Researcher: The target is a WXG100 family type VII secretion target from Nocardioides.

Target sequence: MIDLADPEAIEAVAARLDARAEEVREGRRGFDAKVAGVAWSSDGADDYRGRCEEMSRAIQRNVTDLEQAADDLRAHAEAVRRRLAWMEDMVDQLRRQAEAAWEAGRDTVEEGVDAARDLTEATFEWGEDQVESAWKKVLSW

Starting minibinder: MKKEKKKKKLKSKLILLEILVDEFSEFLKEFIKKIIEAVENGNPDILDKLEEEYKKVTKIFKKKLKKILNE

Here is the predicted structure of the unmutated complex.
């Protein structure tokens, strides 16, 4: 993981959203208990109680929305982790391909050096003064 | 470069999301306190005011939340 980061930071935010949702849920439960315990004796008491119950359900829907946002963030963190793992696999594949290509190129260079040595030796059989010139040409490649 | 821009954009979204949720959570906690006080005092006239404020703030919050999560 390149950064502290991105999936862990996302999950930390998700945990905070769940903590906030639980705080609100606890408050809602206290509100429901208060509403249930009140002696409703005035005109309009049924309407007032009904409105309190509607507000309780609306608060619960907001709790559910916060919990859903936390779940969405955790799913995103999981997708980020899978993408990072895929990238790590791709880097490993490219490294292995580069190593194989380097080994193939190294063997080819060795064959070229051997061929240049053989050519230099053949040139030397024609005359010793020309050997240095052949080596200069090969080395200037 | 594309990856770095997407990563920076995500970090900005997380910051905005935390601020939005913190503000809304504080609103909800204070709202619950106010409703409890209204119930304890038997004051139905305050409930109309609280319901209107709740609907307005919740609508704004849900719109902003959906925008952040869907981008």
């Amino acid at each position: 993981m390149i950064d502290l980061a991105d999936p862990e930071a996302i999950e930390a935010v998700a945990a905070r959203l769940d903590a906030r949702a639980e705080e609100v849920r606890e408050g809602r439960r206290g509100f429901d208990a208060k509403v249930a315990g009140v002696a409703w004796s005035s005109d309009g008491a049924d309407d007032y109680r009904g409105r309190c119950e509607e507000m309780s359900r609306a608060i619960q829907r907001n709790v559910t929305d916060l919990e859903q946002a936390a779940d969405d963030l955790r799913a995103h963190a999981e997708a980020v982790r899978r993408r990072l793992a895929w990238m790590e696999d791709m880097v490993d594949q490219l490294r292995r391909q580069a190593e194989a290509a380097w080994e193939a190129g190294r063997d080819t260079v060795e064959e070229g050096v051997d061929a240049a040595r053989d050519l230099t030796e053949a040139t030397f059989e024609w005359g010793e003064d020309q050997v240095e010139s052949a080596w200069k040409k090969v080395l200037s490649w | 470069m594309k990856k770095e821009k997407k990563k920076k954009k995500l970090k900005s979204k997380l910051i905005l999301l935390e601020i939005l949720v913190d503000e809304f959570s504080e609103f909800l906690k204070e709202f619950i306190k106010k409703i409890i006080e209204a119930v304890e005092n038997g004051n139905p006239d305050i409930l109309d005011k609280l319901e209107e404020e709740y609907k307005k703030v919740t609508k704004i919050f849900k719109k902003k939340l959906k925008k952040i999560l869907n981008e």

Modeller: All structures and changes in binding here are computed, not measured.

Researcher: Binder V21, in the first helix, packs against target L17. True or false: V21T and the starting design bind about equally?

Modeller: False; V21T is predicted to bind better and becomes the baseline. Threonine keeps the L17 contact with a similar branched shape, while binder L47 replaces Y54 against target M55. The contacts don't clearly explain the gain.

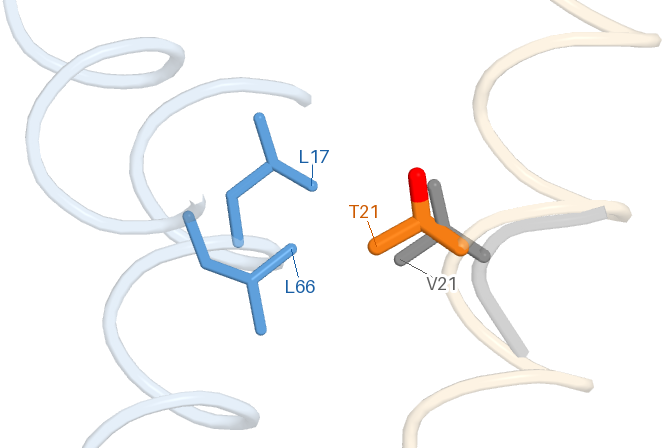
V21T beside target L17 and L66, with the old side chain gray, the new one orange and target residues blue. These views use one predicted model apiece and draw its polar contacts as dashes; the discussion ignores those that don't recur across predictions.

Researcher: Binder L47, in the second helix, rests on target Y48, R51 and M55. Tell me whether L47M binds better or worse.

Modeller: Worse, by prediction, with no reliable placement on the target. This patch may prefer branched leucine to a longer, more flexible chain.

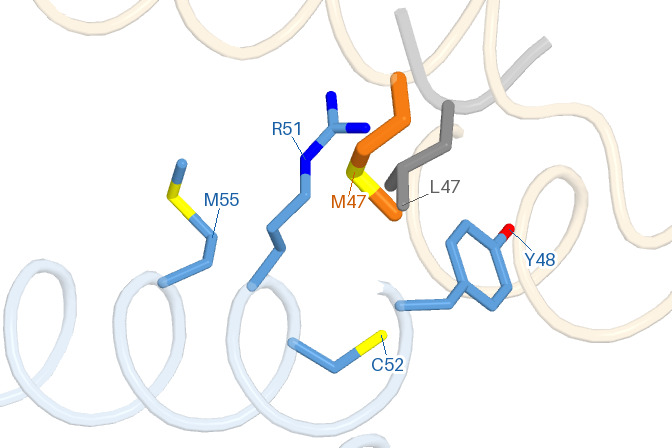
L47M with target Y48, R51, C52 and M55.

Researcher: Binder K29, in the first helix, forms a salt bridge with target E23 but lies near positive R20. Should I order K29Q?

Modeller: No; predicted binding drops, and the binding arrangement is uncertain. Losing the attraction to E23 probably costs more than relieving the repulsion saves.

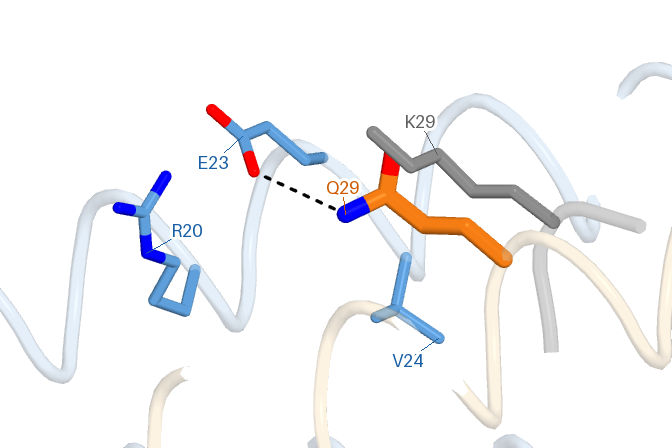
K29Q with target R20, E23 and V24.

Researcher: Binder G42, in the loop between the helices, has no lasting target contact. Would you keep G42L or drop it?

Modeller: Drop it; predicted binding suffers, and no dependable complex emerges. Contacts don't explain this, but the turn may need backbone angles that glycine adopts most easily.

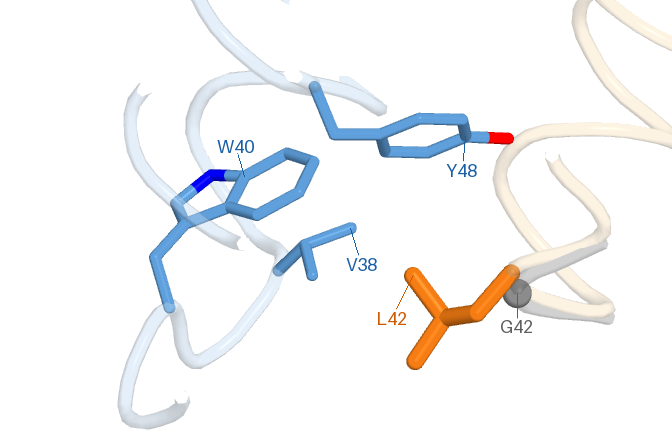
G42L with target V38, W40 and Y48.

Researcher: Binder Y54, in the second helix, packs on target A58 and hydrogen-bonds to its backbone and to N62. Would Y54L loosen the hold?

Modeller: No, the predicted hold is about unchanged, and the baseline stays. Leucine only grazes A58 and N62, and the binder shifts. Binder T58 now hydrogen-bonds to N62, and binder L17 and F61 meet target L73 and L66, perhaps offsetting packing lost at target L4, W135 and L139.

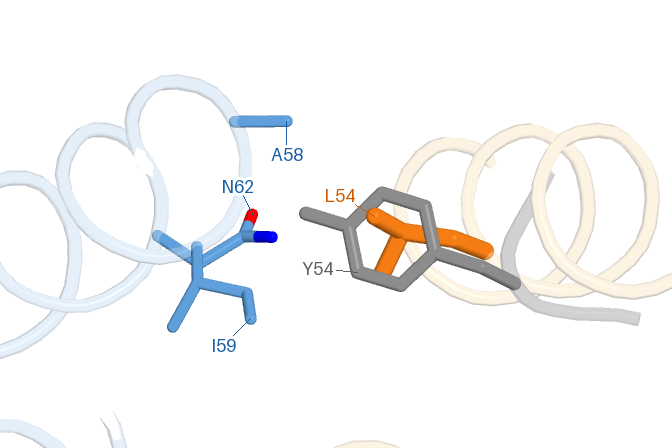
Y54L with target A58, I59 and N62.

Researcher: Binder S25, in the first helix, sits against target R20. If S25N were built, would it beat the baseline?

Modeller: Probably not; it is predicted to fall short, without a trustworthy pose. Asparagine's polar amide may fit poorly beside R20.

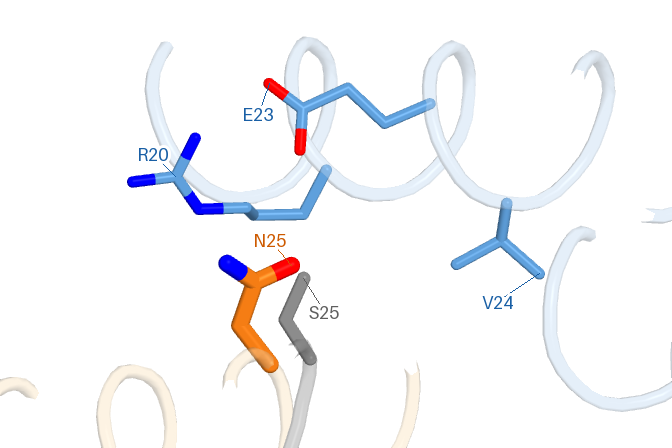
S25N with target R20, E23 and V24.

Researcher: Binder K3, near the N-terminus, just brushes target E128. True or false: K3Y binds about as well as the baseline?

Modeller: False; it is predicted to bind worse, and its placement is unclear. So faint a contact explains little, though positive charge may help near this acidic stretch.

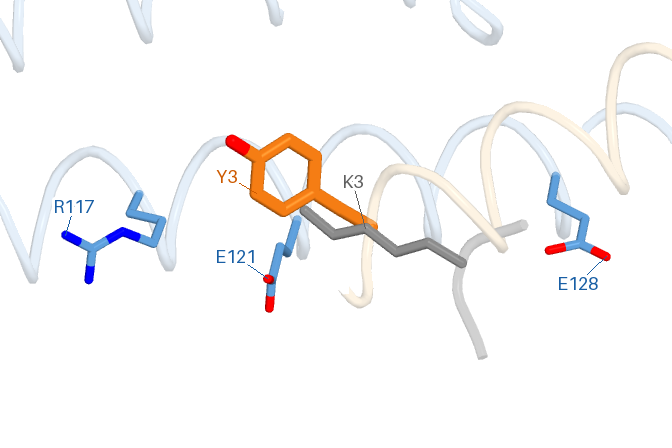
K3Y with target R117, E121 and E128.

Researcher: Binder I35, late in the first helix, packs against target F31 and M55. Does I35K leave binding better or worse?

Modeller: Worse in the prediction, which finds no convincing complex. Lysine would put a charge against a hydrophobic patch, probably at the cost of shedding water.

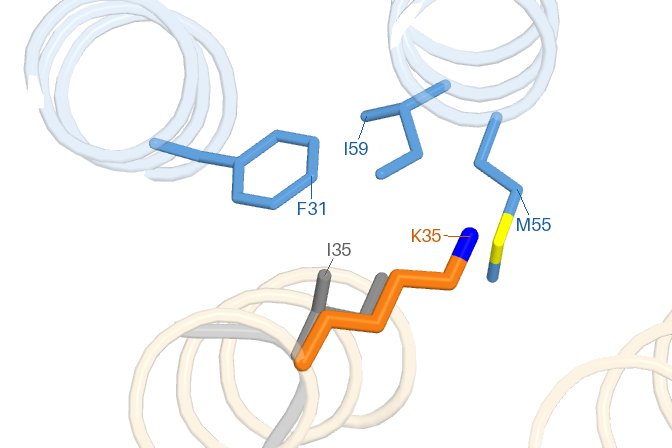
I35K with target F31, M55 and I59.

Researcher: The binder's own F31, a turn earlier, contacts target M55 and I59. Is F31L worth ordering?

Modeller: No; computed binding drops, and the pose is unreliable. Leucine is hydrophobic too, but may not fill the space the broad ring covers.

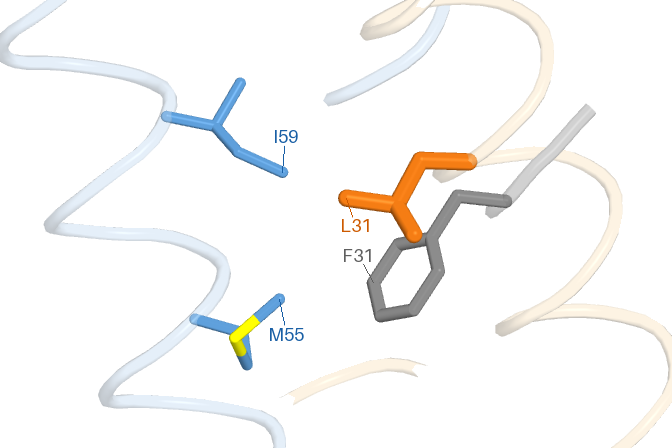
Binder change F31L with target M55 and I59.

Researcher: Binder E18, in the first helix, makes a salt bridge with target R16. Keep E18D or drop it?

Modeller: Keep it; predicted binding improves greatly, so it joins V21T in the baseline. Aspartate bridges both R16 and R20, makes a backbone hydrogen bond with R20 and touches target V13. Binder T21 gains a hydrogen bond to R20 and packing on target L66, and binder L14 reaches target I10. The shorter acid probably lets this stretch sit more snugly.

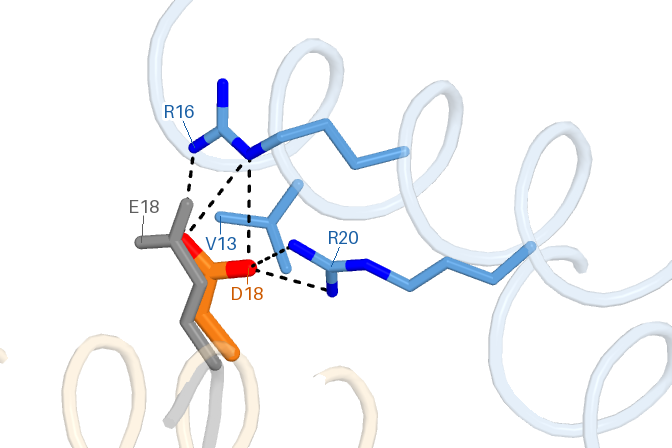
E18D with target V13, R16 and R20.

Researcher: Binder S25 still lies against target R20. Would you expect S25V to loosen the hold?

Modeller: No, the modelled hold is about the same, so serine stays. Valine touches R20 and target V24, and binder V39 meets target V35, but binder D18 loses its links to R20 and V13. Gains and losses may cancel. Given asparagine's result, compact side chains seem to suit this site.

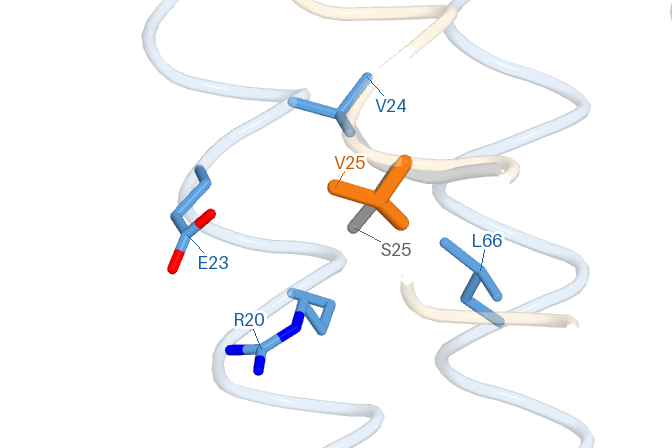
S25V with target R20, E23, V24 and L66.

Researcher: Binder L14, in the first helix, packs against target I10 and V13. Would L14F beat the baseline?

Modeller: Probably not; it is predicted to fall far short. The ring contacts target L4, L73 and V131 instead, and distant binder A38 loses its backbone hydrogen bond to target Y48. Phenylalanine may be too bulky for leucine's spot, disturbing how the helix sits.

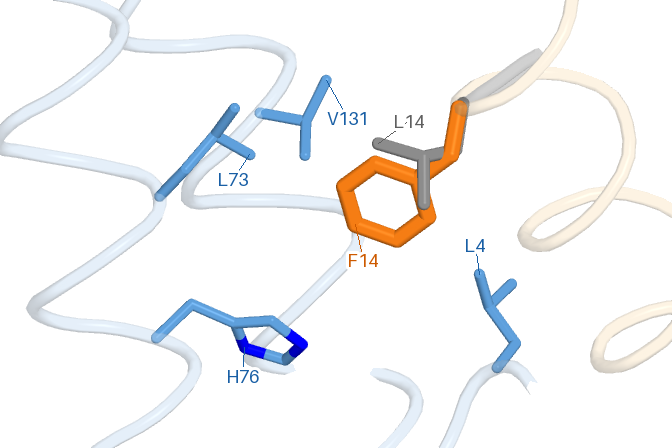
L14F with target L4, L73, H76 and V131.

Researcher: Binder Y54 still engages target A58 and N62. True or false: Y54H and the baseline bind about equally?

Modeller: False; Y54H is predicted to bind better and is carried forward. Histidine keeps the A58 packing and N62 hydrogen bond, though the bond to A58's backbone goes, as does binder F31's contact with target M55. A smaller polar ring may fit more comfortably, whereas leucine, which only tied, cannot make that hydrogen bond. The contacts alone don't establish why.

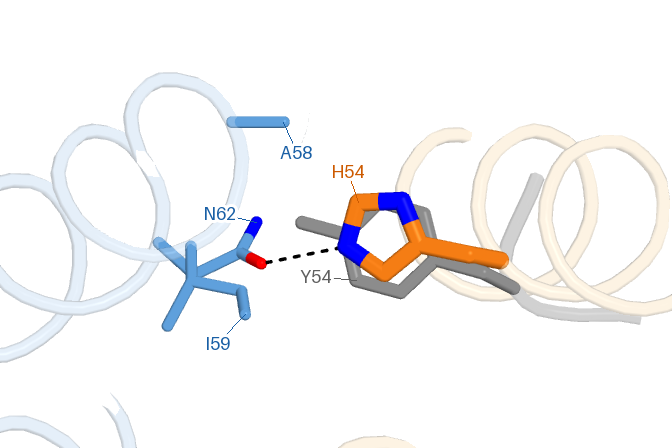
Y54H with target A58, I59 and N62.

Researcher: Binder K7, early in the first helix, grazes target D3. Is K7L better or worse?

Modeller: Neither; predicted binding looks about equal, so lysine stays. Leucine only skims target D3 and L4, suggesting a peripheral position.

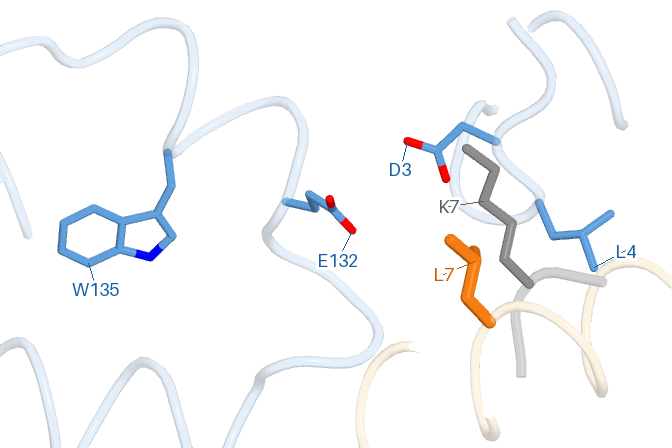
K7L with target D3, L4, E132 and W135.

Researcher: Binder D22, in the first helix, packs against target R20 and forms a salt bridge with it. Would ordering D22S get me better or worse binding?

Modeller: Neither; it is predicted to be about the same, and the baseline stands. Serine hardly reaches R20. The bridge may be dispensable because binder D18 already pairs with that arginine.

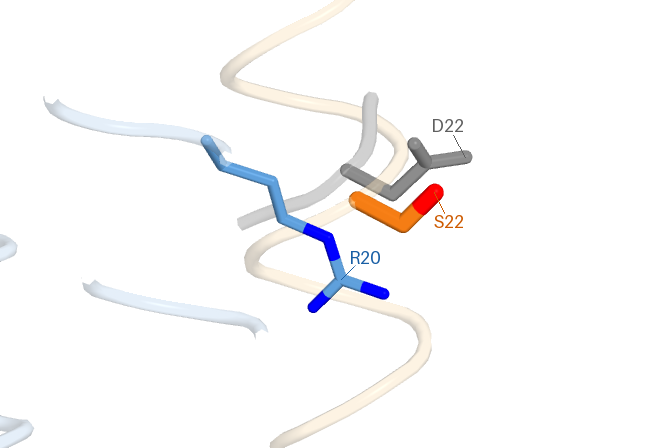
D22S with target R20.

Researcher: And D22Y, replacing that same partner of target R20: keep it or drop it?

Modeller: Either way; predicted binding barely shifts, so aspartate remains. Tyrosine lies against R20 without a salt bridge. Together with serine, it suggests that neither charge nor size matters much here.

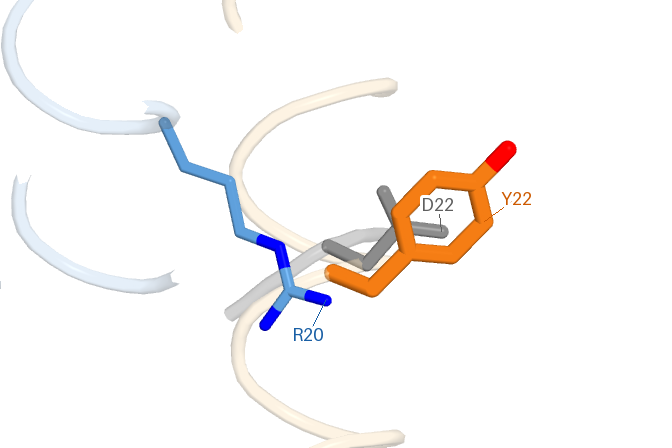
D22Y with target R20.

Researcher: Which design is best overall?

Modeller: The one carrying V21T, E18D and Y54H. It is predicted to bind far better than the start, with a confidently modelled interface.

Best design: MKKEKKKKKLKSKLILLDILTDEFSEFLKEFIKKIIEAVENGNPDILDKLEEEHKKVTKIFKKKLKKILNE

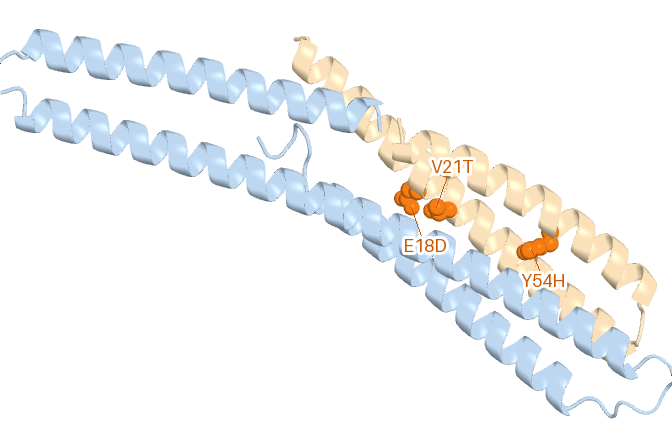
The whole final complex, target pale blue and binder pale orange, with side chains that differ from the start as orange spheres.

Researcher: What does this target want from a binder?

Modeller: The predictions favor a short acid at binder position 18, facing target R16 and R20, supported by threonine at 21. They favor lysine at 29 opposite target E23, and histidine at 54 beside target A58 and N62.

They also favor well-fitted hydrophobic side chains: binder L14 against target I10 and V13, and binder F31, I35 and L47 along the surface formed by target F31, Y48, M55 and I59. Binder positions 7 and 22 look tolerant, and 25 accepts serine or valine.

The changes they disfavor are an aromatic ring at binder position 14, a charge at 35, leucine at 31, methionine at 47, asparagine at 25 and glutamine at 29. Binder G42 and K3 also seem best left alone, despite making little contact.